The surface this binder covers is a stretch of beta strands and adjoining loops on a TonB-dependent receptor from Flectobacillus sp. BAB-3569. It mixes hydrophobic side chains with exposed backbone, small polar residues and a few charges. Every structure and binding effect described here is a prediction, and nothing has been measured.

Target sequence, possibly one domain of the receptor: MASIPSENPHVFMKKILYIWISIVTLMAQNALAQGQVVSGVVTGGKEALPGVAVFEKGRSTNGTLTDAKGFFKITLKGQSNTLVFRSLGFKQQEVSVAGRSTVNVTLEDEDKSLDEVVVIGYGQQKKSP

Starting 68-residue minibinder: SDEELEAFYDKVVALMKKVVKKKGKKEARELLKEIVEKYAKEKGLSEQRAKFVYREGLWRLKEELKND

Folding the sequences together gives this model.
């Protein structure tokens, strides 16, 4: 009892083609099916925080900034369920999404040293000669 | 892709470290901004995404300079 190729070569090749198509479809589905959208608001103390970096843990190439109202929207690639929130002057925070589509985060002030030596060029005042 | 962006960060941060050494941090930040803007235009990145790339580039540069 063998589905041996010698018995029915056209059927055998058709089966191989189906297997190949299934593999290609699965790979394409993998590339397209991953992507949970997570949104929310980031606050610091009492106020919404604009310009906070929000990115996937271990994949800082997948990230965005919060808008003027502290709002962010990011699509996870499905490799980590954890978002990292980072802003100068605030403690970095990692938050597990745990399947939620809305995550609101409050960052804590880094109440300490003047570690603001790094000046972000975007939105900075212009210099006079 | 992530791999392209990681390679971009590696290259540009290494270049900016040399610029910092030769011309100073301000010149490096300004040049990084220009390079990221060109990269973003070539890759069709949104404005928000481009700003994130610049901020991440600055952060990576800052971290490498801290260790020197």
């Amino acid at each position: 009892m063998a589905s041996i190729p010698s018995e029915n070569p056209h059927v055998f090749m058709k089966k191989i083609l189906y297997i190949w198509i299934s593999i290609v479809t699965l790979m394409a589905q993998n590339a397209l099916a991953q992507g949970q959208v997570v949104s929310g608001v980031v606050t610091g103390g009492k106020e919404a925080l604009p310009g906070v970096a929000v990115f996937e843990k271990g994949r800082s190439t997948n990230g965005t900034l919060t808008d003027a109202k502290g709002f962010f929207k990011i699509t996870l690639k499905g490799q980590s369920n954890t978002l990292v929130f980072r802003s100068l002057g605030f403690k970095q925070q990692e938050v597990s999404v745990a399947g939620r589509s809305t995550v609101n985060v409050t960052l804590e002030d880094e109440d300490k040293s003047l570690d603001e030596v790094v000046v972000i060029g975007y939105g900075q005042q212009k210099k006079s000669p | 892709s992530d791999e392209e962006l990681e390679a971009f960060y590696d290259k540009v941060v290494a270049l900016m470290k040399k610029v910092v050494k030769k011309k100073g941090k301000k010149e490096a930040r300004e040049l990084l901004k220009e390079i990221v803007e060109k990269y973003a235009k070539e890759k069709g990145l949104s404005e928000q995404r481009a700003k994130f790339v610049y901020r991440e580039g600055l952060w990576r540069l800052k971290e490498e300079l801290k260790n020197d």

In the starting model, binder helix 1 meets the target loop carrying Arg59, Ser60 and Thr61, while helix 3 crosses the strands bearing target Phe55, Leu65 and Arg86. All mutations are in the binder. Each variant is built on and compared with the reference, the best design so far, and its mutations are dropped unless it becomes the new reference.

Variant 1 changes tyrosine 9 to leucine, glutamine 48 to phenylalanine and glutamate 56 to aspartate. Tyr9 rests on target Thr61, Gln48 hydrogen-bonds to the backbone of target Leu65, and Glu56 links target Ser60 and Arg86. Computed binding goes down, and the binder cannot be placed reliably. Phenylalanine cannot make glutamine's hydrogen bond, though any of these mutations could be responsible.

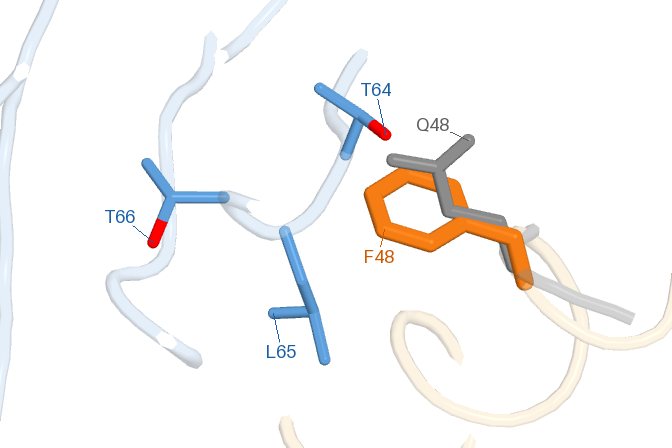
Glutamine 48 to phenylalanine, overlaid on the reference pose near target Thr64, Leu65 and Thr66, with the old side chain gray, the new one orange and target residues blue. Each close-up shows one of several predicted models, with close polar atoms joined by dashes; the text counts only contacts that most of the models share.

Variant 2 takes glutamate 56 to aspartate alone. The glutamate hydrogen-bonds to target Ser60 and forms a salt bridge with target Arg86. Computed binding falls, leaving the pose uncertain. Aspartate keeps the charge but is one carbon shorter, so it may not reach both partners from this helix placement.

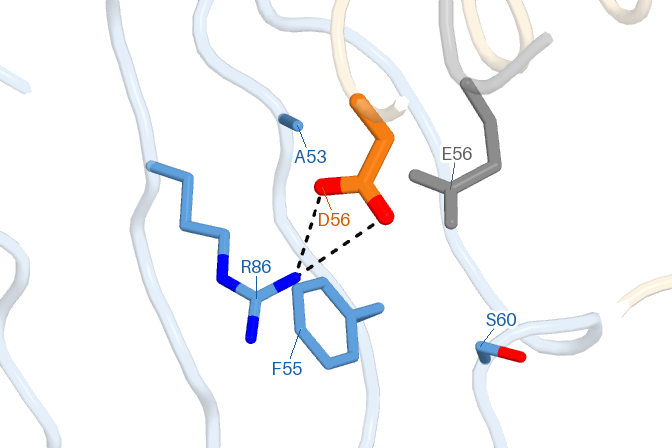
Glutamate 56 to aspartate, with target Phe55, Ser60 and Arg86.

Variant 3 combines glutamate 6 to methionine, lysine 33 to glutamate and glutamine 48 to lysine. Glu6 lies against target Thr61, Lys33 in helix 2 has no lasting target contact, and Gln48 bonds to the target backbone at Leu65. The result is lower computed binding with no dependable pose. Disturbing either contact could explain it.

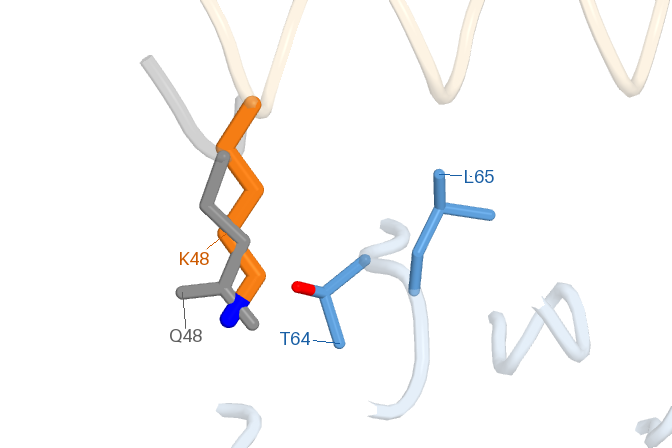
Glutamine 48 to lysine, beside target Thr64 and Leu65.

Variant 4 brings leucine 5 to glutamate, tryptophan 59 to phenylalanine and lysine 62 to phenylalanine. Leu5 touches target Thr61, Trp59 leans on target Arg86, and Lys62 has no steady partner. Computed binding drops, and the placement is doubtful. A smaller ring would offer the arginine less surface, and the new charge on helix 1 may also cost something.

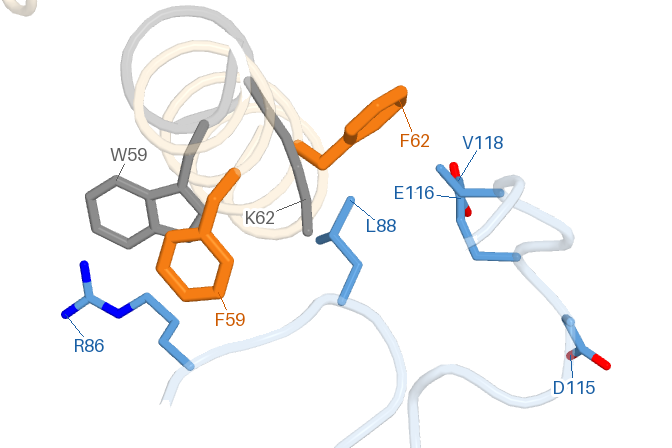
Tryptophan 59 to phenylalanine and lysine 62 to phenylalanine, with target Arg86, Leu88 and Glu116.

In variant 5, the mutations are lysine 51 to arginine, phenylalanine 52 to methionine and lysine 62 to arginine. Lys51 sits against target Leu65, and Lys62 is free. Phe52 spreads over target Ala53, Phe55, Ser60 and Gly63 through Leu65. Computed binding goes down without a settled pose. Flexible methionine may be a poor stand-in for a flat ring in this arrangement.

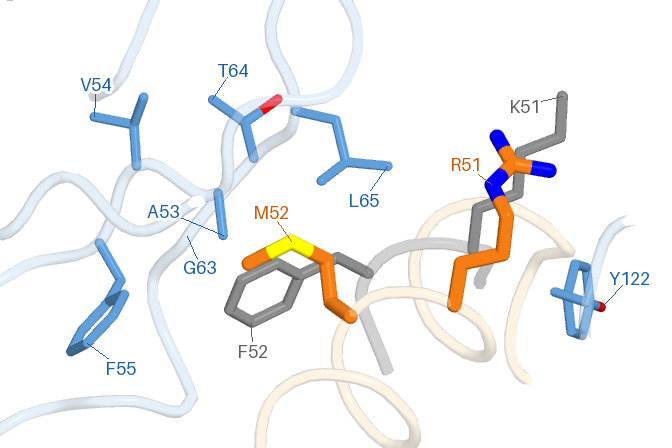
Phenylalanine 52 to methionine and lysine 51 to arginine, near target Ala53, Phe55 and Leu65.

Variant 6 pairs phenylalanine 52 to methionine with lysine 51 to tyrosine and arginine 55 to isoleucine. Phe52 and Lys51 both cover target Leu65, while Arg55 hydrogen-bonds to the backbone of target Gly51. Down goes computed binding, with no trustworthy complex. Isoleucine has no side-chain donor, which may compound the altered packing.

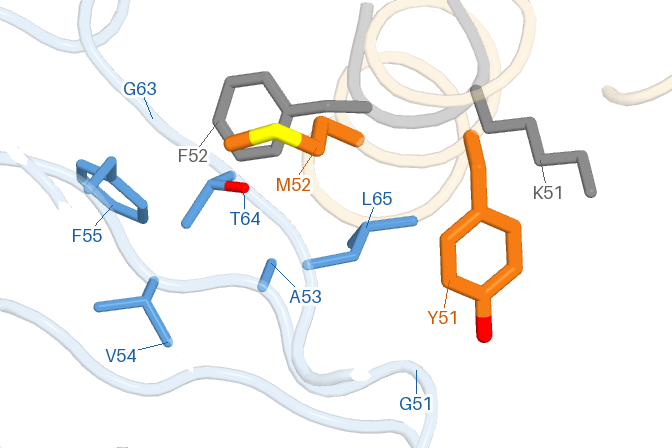
Phenylalanine 52 to methionine and lysine 51 to tyrosine, with target Gly51, Phe55 and Leu65.

Variant 7 has lysine 33 to tyrosine, phenylalanine 52 to serine and lysine 62 to leucine. Only Phe52 steadily touches the target, across the strands around Phe55. Computed binding declines, and the pose is unresolved. Serine plausibly leaves a gap with the helix positioned as it is, although the lysine mutations cannot be cleared.

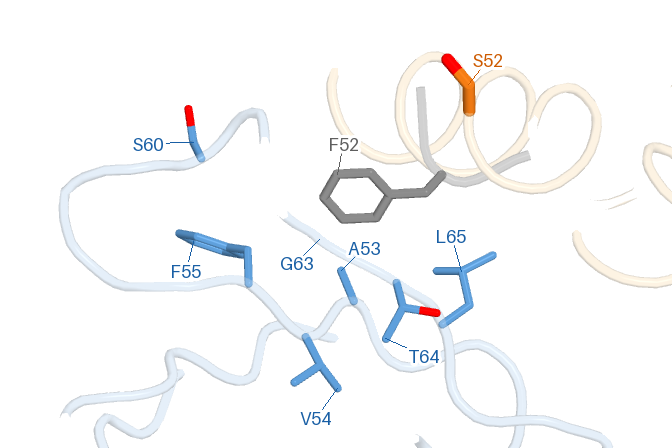
Phenylalanine 52 to serine, facing target Ala53, Phe55, Thr64 and Leu65.

Variant 8 is just arginine 49 to methionine. The arginine hydrogen-bonds to the backbone of target Thr61 and Gly63. On its own, this mutation lowers computed binding and leaves no reliable placement. The starting pose probably depends on those bonds, which methionine cannot supply.

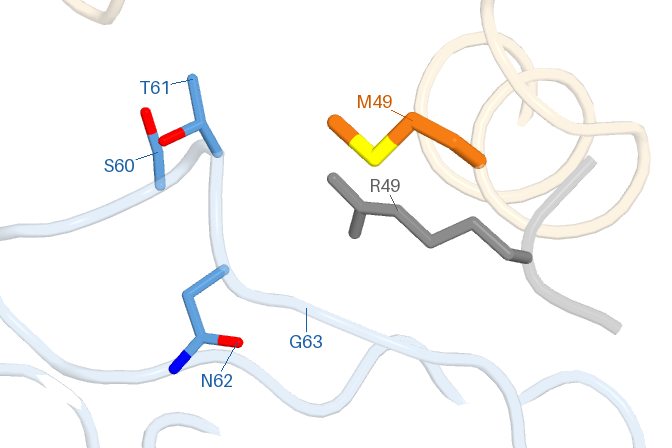
Arginine 49 to methionine, beside target Ser60 through Gly63.

Variant 9 makes leucine 5 to glutamine, arginine 49 to lysine and leucine 58 to glutamate. Leu5 and Arg49 both meet target Thr61, Arg49 also bonds to target Gly63, and Leu58 has no stable contact. Computed binding is about unchanged. In a shifted pose, Gln5 still touches target Thr61 and Lys49 keeps the Gly63 backbone bond. Glu58 stays clear of the target, and Tyr9 loses its contact. Retaining a donor at position 49 may be what makes this tolerable.

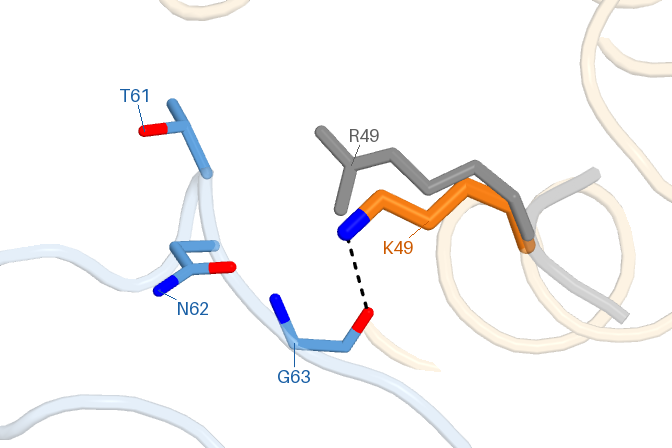
Arginine 49 to lysine, with target Thr61, Asn62 and Gly63.

Variant 10 introduces glutamate 6 to serine, lysine 26 to aspartate and arginine 60 to serine. Glu6 touches target Thr61, Arg60 hydrogen-bonds to target Ser60, and Lys26 has no regular partner. Computed binding goes down, with the docking left uncertain. The serines may be too short to reach the target loop.

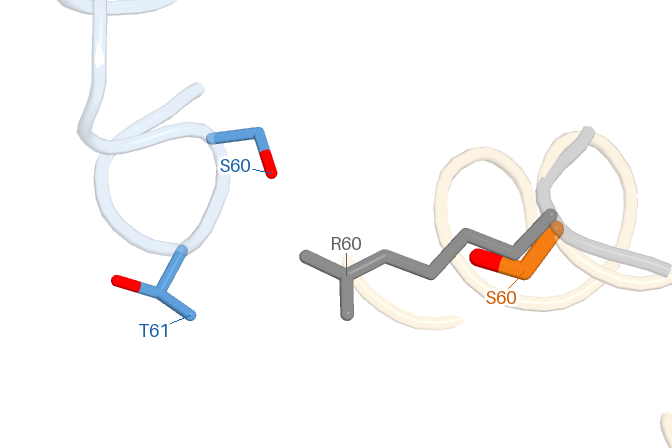
Arginine 60 to serine, overlaid on the reference pose near target Ser60 and Thr61.

Variant 11 carries aspartate 2 to alanine, lysine 33 to threonine and arginine 55 to tryptophan. Asp2 forms a salt bridge with target Arg59 and a hydrogen bond with target Thr61. Arg55 bonds to the target backbone at Gly51, and Lys33 is unengaged. Computed binding is lower, and no pose is convincing. Losing the aspartate's polar contacts or adding tryptophan's bulk could each account for that.

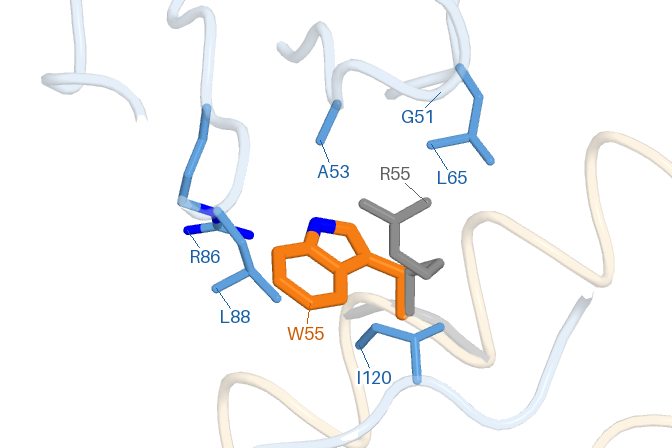
Arginine 55 to tryptophan, overlaid on the reference pose among target Gly51, Ala53, Leu65 and Leu88.

Variant 12 tries lysine 51 to glutamate, phenylalanine 52 to proline and arginine 55 to alanine. Together the old residues cover the target from Gly51 across to Leu65. Computed binding falls, and the binder finds no clear position. Proline interrupts helical hydrogen bonding, so helix 3 may be distorted as well as stripped of contacts.

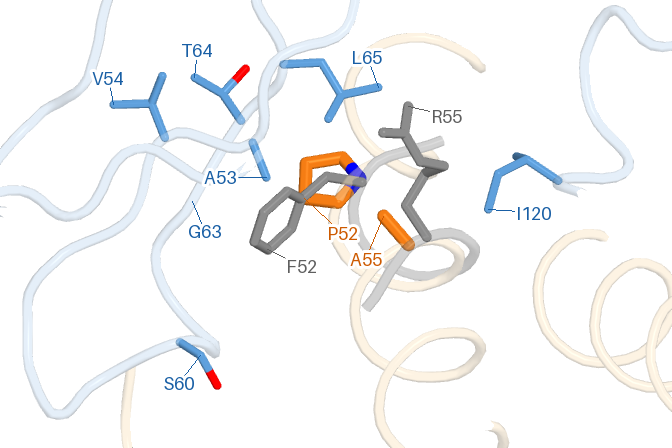
Phenylalanine 52 to proline and arginine 55 to alanine, overlaid on the reference pose near target Ala53, Thr64 and Leu65.

Variant 13 joins arginine 49 to methionine, arginine 55 to glutamine and glutamate 56 to aspartate. The arginines bond to the target backbone at Thr61, Gly63 and Gly51, and Glu56 holds target Ser60 and Arg86. Computed binding goes up sharply, making this the new reference.

The pose shifts. Met49 now lies on target Thr61, Gln55 rests on target Leu65, and Asp56 keeps the salt bridge to target Arg86. Helix 1 also resettles, with Asp2 gaining a backbone bond to target Thr61, Leu5 touching target Ser60 and Glu6 hydrogen-bonding to it. Asp2 gives up its salt bridge, and Glu6 and Tyr9 leave target Thr61.

Met49 and Asp56 each lower computed binding alone, so their effect depends on context. Perhaps shortening all three side chains lets the helix find a fit that neither single mutation permits. Gln55 is never tested alone and cannot take sole credit.

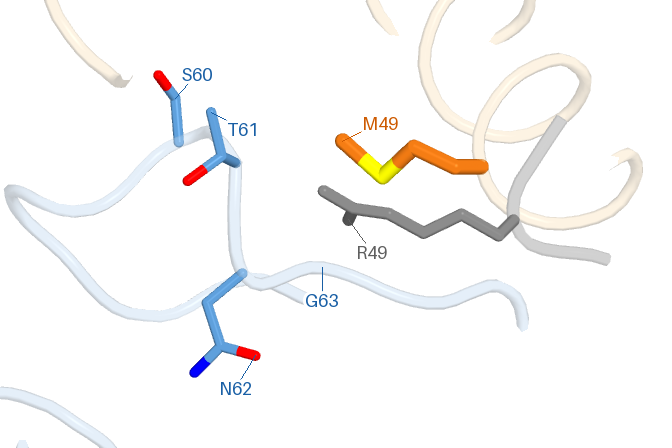
Arginine 49 to methionine, with target Ser60, Thr61, Asn62 and Gly63.

Variant 14 changes glutamine 48 to asparagine, at a position that no longer holds on to the target. Computed binding stays roughly level, and the reference is kept. Asn48 makes no steady contact either, which probably explains the indifference.

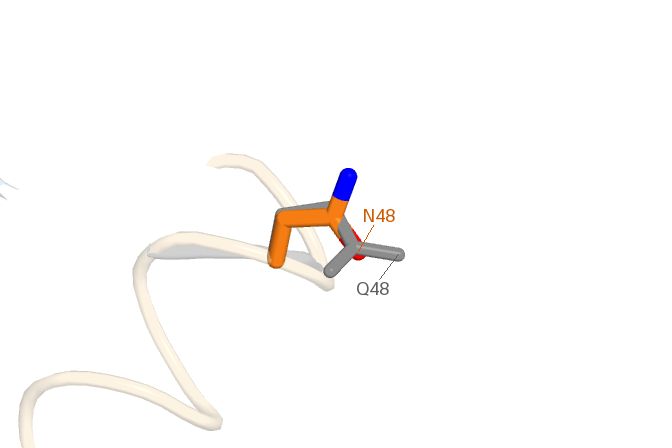
Glutamine 48 to asparagine, with the previous binder overlaid on the new pose and no target residue near enough to draw.

Variant 15 applies tyrosine 9 to lysine, phenylalanine 52 to alanine and glutamate 63 to glutamine. Tyr9 is now unengaged, Phe52 covers target Ala53, Phe55 and Gly63 through Leu65, and Glu63 sits near the like charge of target Glu110. Computed binding rises, and all three mutations enter the reference.

Lys9 grazes target Phe55 and Ser60, Ala52 fits against target Phe55 and Thr64, and Gln63 hydrogen-bonds to target Glu110. Met49 extends to target Phe55 and Asn62, and Glu6 settles against target Ser60, while Leu58 and Trp59 lose target Leu88. Relieving the charge repulsion probably helps, and alanine may give Met49 room, but the contributions cannot be separated.

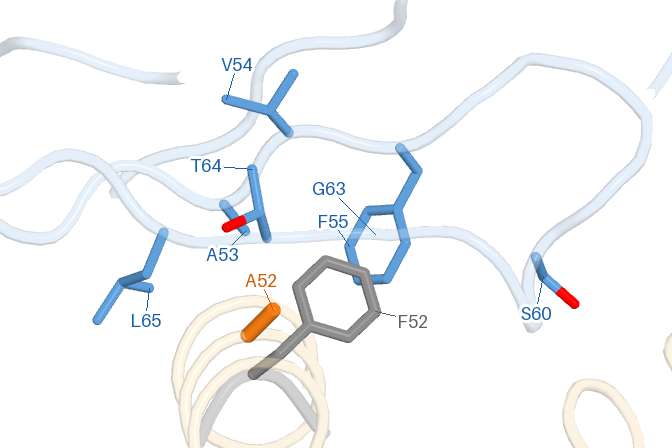
Phenylalanine 52 to alanine, with target Ala53, Phe55, Thr64 and Leu65.

Variant 16 consists of methionine 49 to glutamate, alanine 52 to methionine and aspartate 56 to glutamate. All the old residues touch target Phe55, Met49 also lines the adjacent loop, and Asp56 pairs with target Arg86. Computed binding goes down steeply, with no credible pose. Added charge and longer side chains probably disrupt the close fit around the target's ring.

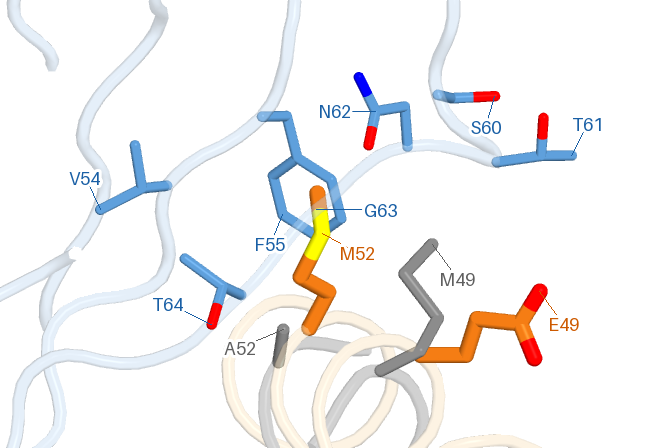
Methionine 49 to glutamate and alanine 52 to methionine, overlaid on the reference pose near target Phe55, Thr61 and Thr64.

Variant 17 uses leucine 5 to isoleucine, alanine 52 to tryptophan and aspartate 56 to proline. Leu5 nestles against target Ser60 and Thr61, Ala52 against target Phe55 and Thr64, and Asp56 against target Phe55 and Arg86. A large fall in computed binding follows, and the placement becomes unreliable. Tryptophan probably crowds the interface, while proline removes the charge and may bend the helix.

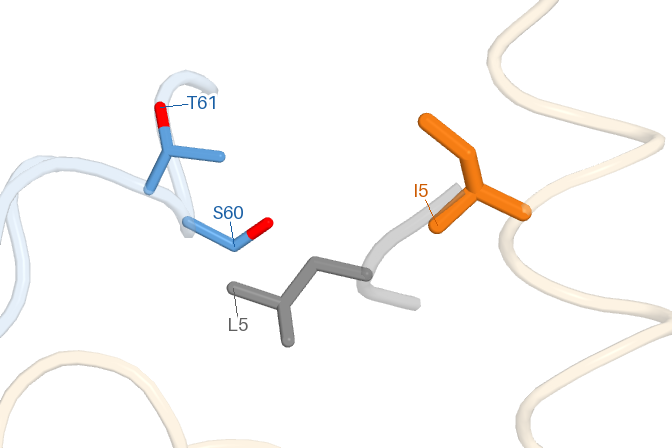
Leucine 5 to isoleucine, overlaid on the reference pose beside target Ser60 and Thr61.

Variant 18 is leucine 45 to tyrosine, in the binder loop before helix 3, where the leucine has no persistent target contact. Computed binding goes up, and this becomes the reference. Tyr45 only brushes target Thr61. Elsewhere, Gln55 gains a hydrogen bond to the backbone of target Leu88, Leu58 returns to that residue, and Met49 leaves target Asn62. Tyrosine's own contact hardly explains the gain, so the effect may be indirect.

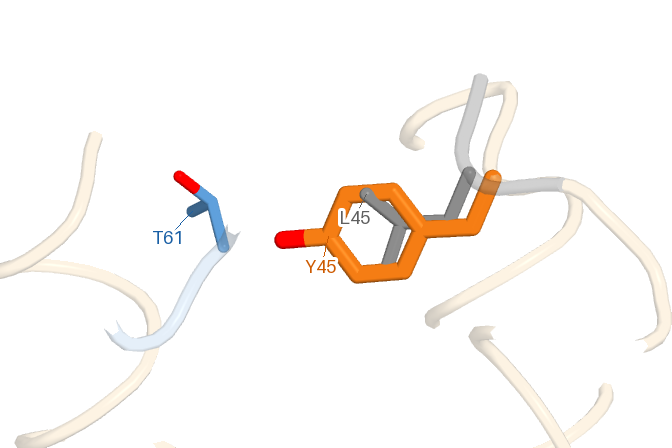
Leucine 45 to tyrosine, near target Thr61.

Variant 19 combines aspartate 2 to glutamate, alanine 52 to arginine and lysine 66 to methionine. Asp2 touches target Arg59 and hydrogen-bonds to target Ser60 and Thr61. Ala52 sits on target Ala53, Phe55 and Thr64, and Lys66 forms a salt bridge with target Glu110. Computed binding drops heavily, and no pose holds up. Arginine is probably too large here, methionine cannot keep the salt bridge, and glutamate may misalign the loop bonds.

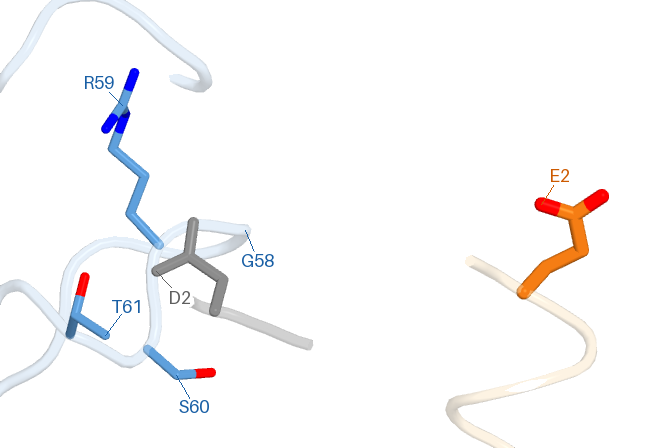
Aspartate 2 to glutamate, overlaid on the reference pose near target Arg59, Ser60 and Thr61.

The best design overall is variant 18, with computed binding far above the start and a confidently predicted interface. It carries Lys9, Tyr45, Met49, Ala52, Gln55, Asp56 and Gln63.

Final sequence: SDEELEAFKDKVVALMKKVVKKKGKKEARELLKEIVEKYAKEKGYSEQMAKAVYQDGLWRLKQELKND

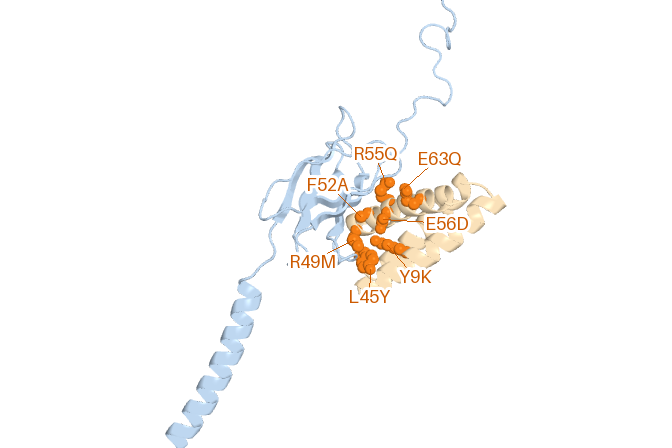
The final complex, with the target pale blue, the binder pale orange and the side chains that differ from the start as orange spheres.

For this target, the predictions favor a compact face on binder helix 3. That means hydrophobic Met49 and small Ala52 against target Phe55, Gln55 bonding to the backbone of target Gly51 and Leu88, and a short acid at position 56 pairing with target Arg86. These work as a set, since Met49 or Asp56 alone lowers computed binding in the starting design. Tyrosine is also favored at binder position 45, for reasons that remain unclear.

Around that center, the model has Asp2, Leu5 and Glu6 holding the target's Ser60 and Thr61 through hydrogen bonds and packing. The broad ring of Trp59 covers target Arg86, Ser87 and Gln92 and bonds to the backbone of target Phe90. Lys51 lies on target Leu65, and Leu58 and Lys62 lie on target Leu88. Target Glu110 is met by a neutral hydrogen-bonding partner at binder position 63 and a positive charge at 66.

The predictions argue against proline in helix 3, an acid facing target Glu110 and, in the final pose, a large side chain at binder position 52, though all that evidence comes from combined mutations. Binder Arg60 still sits near the like charge of target Arg86, and whether replacing it helps in this pose is untested.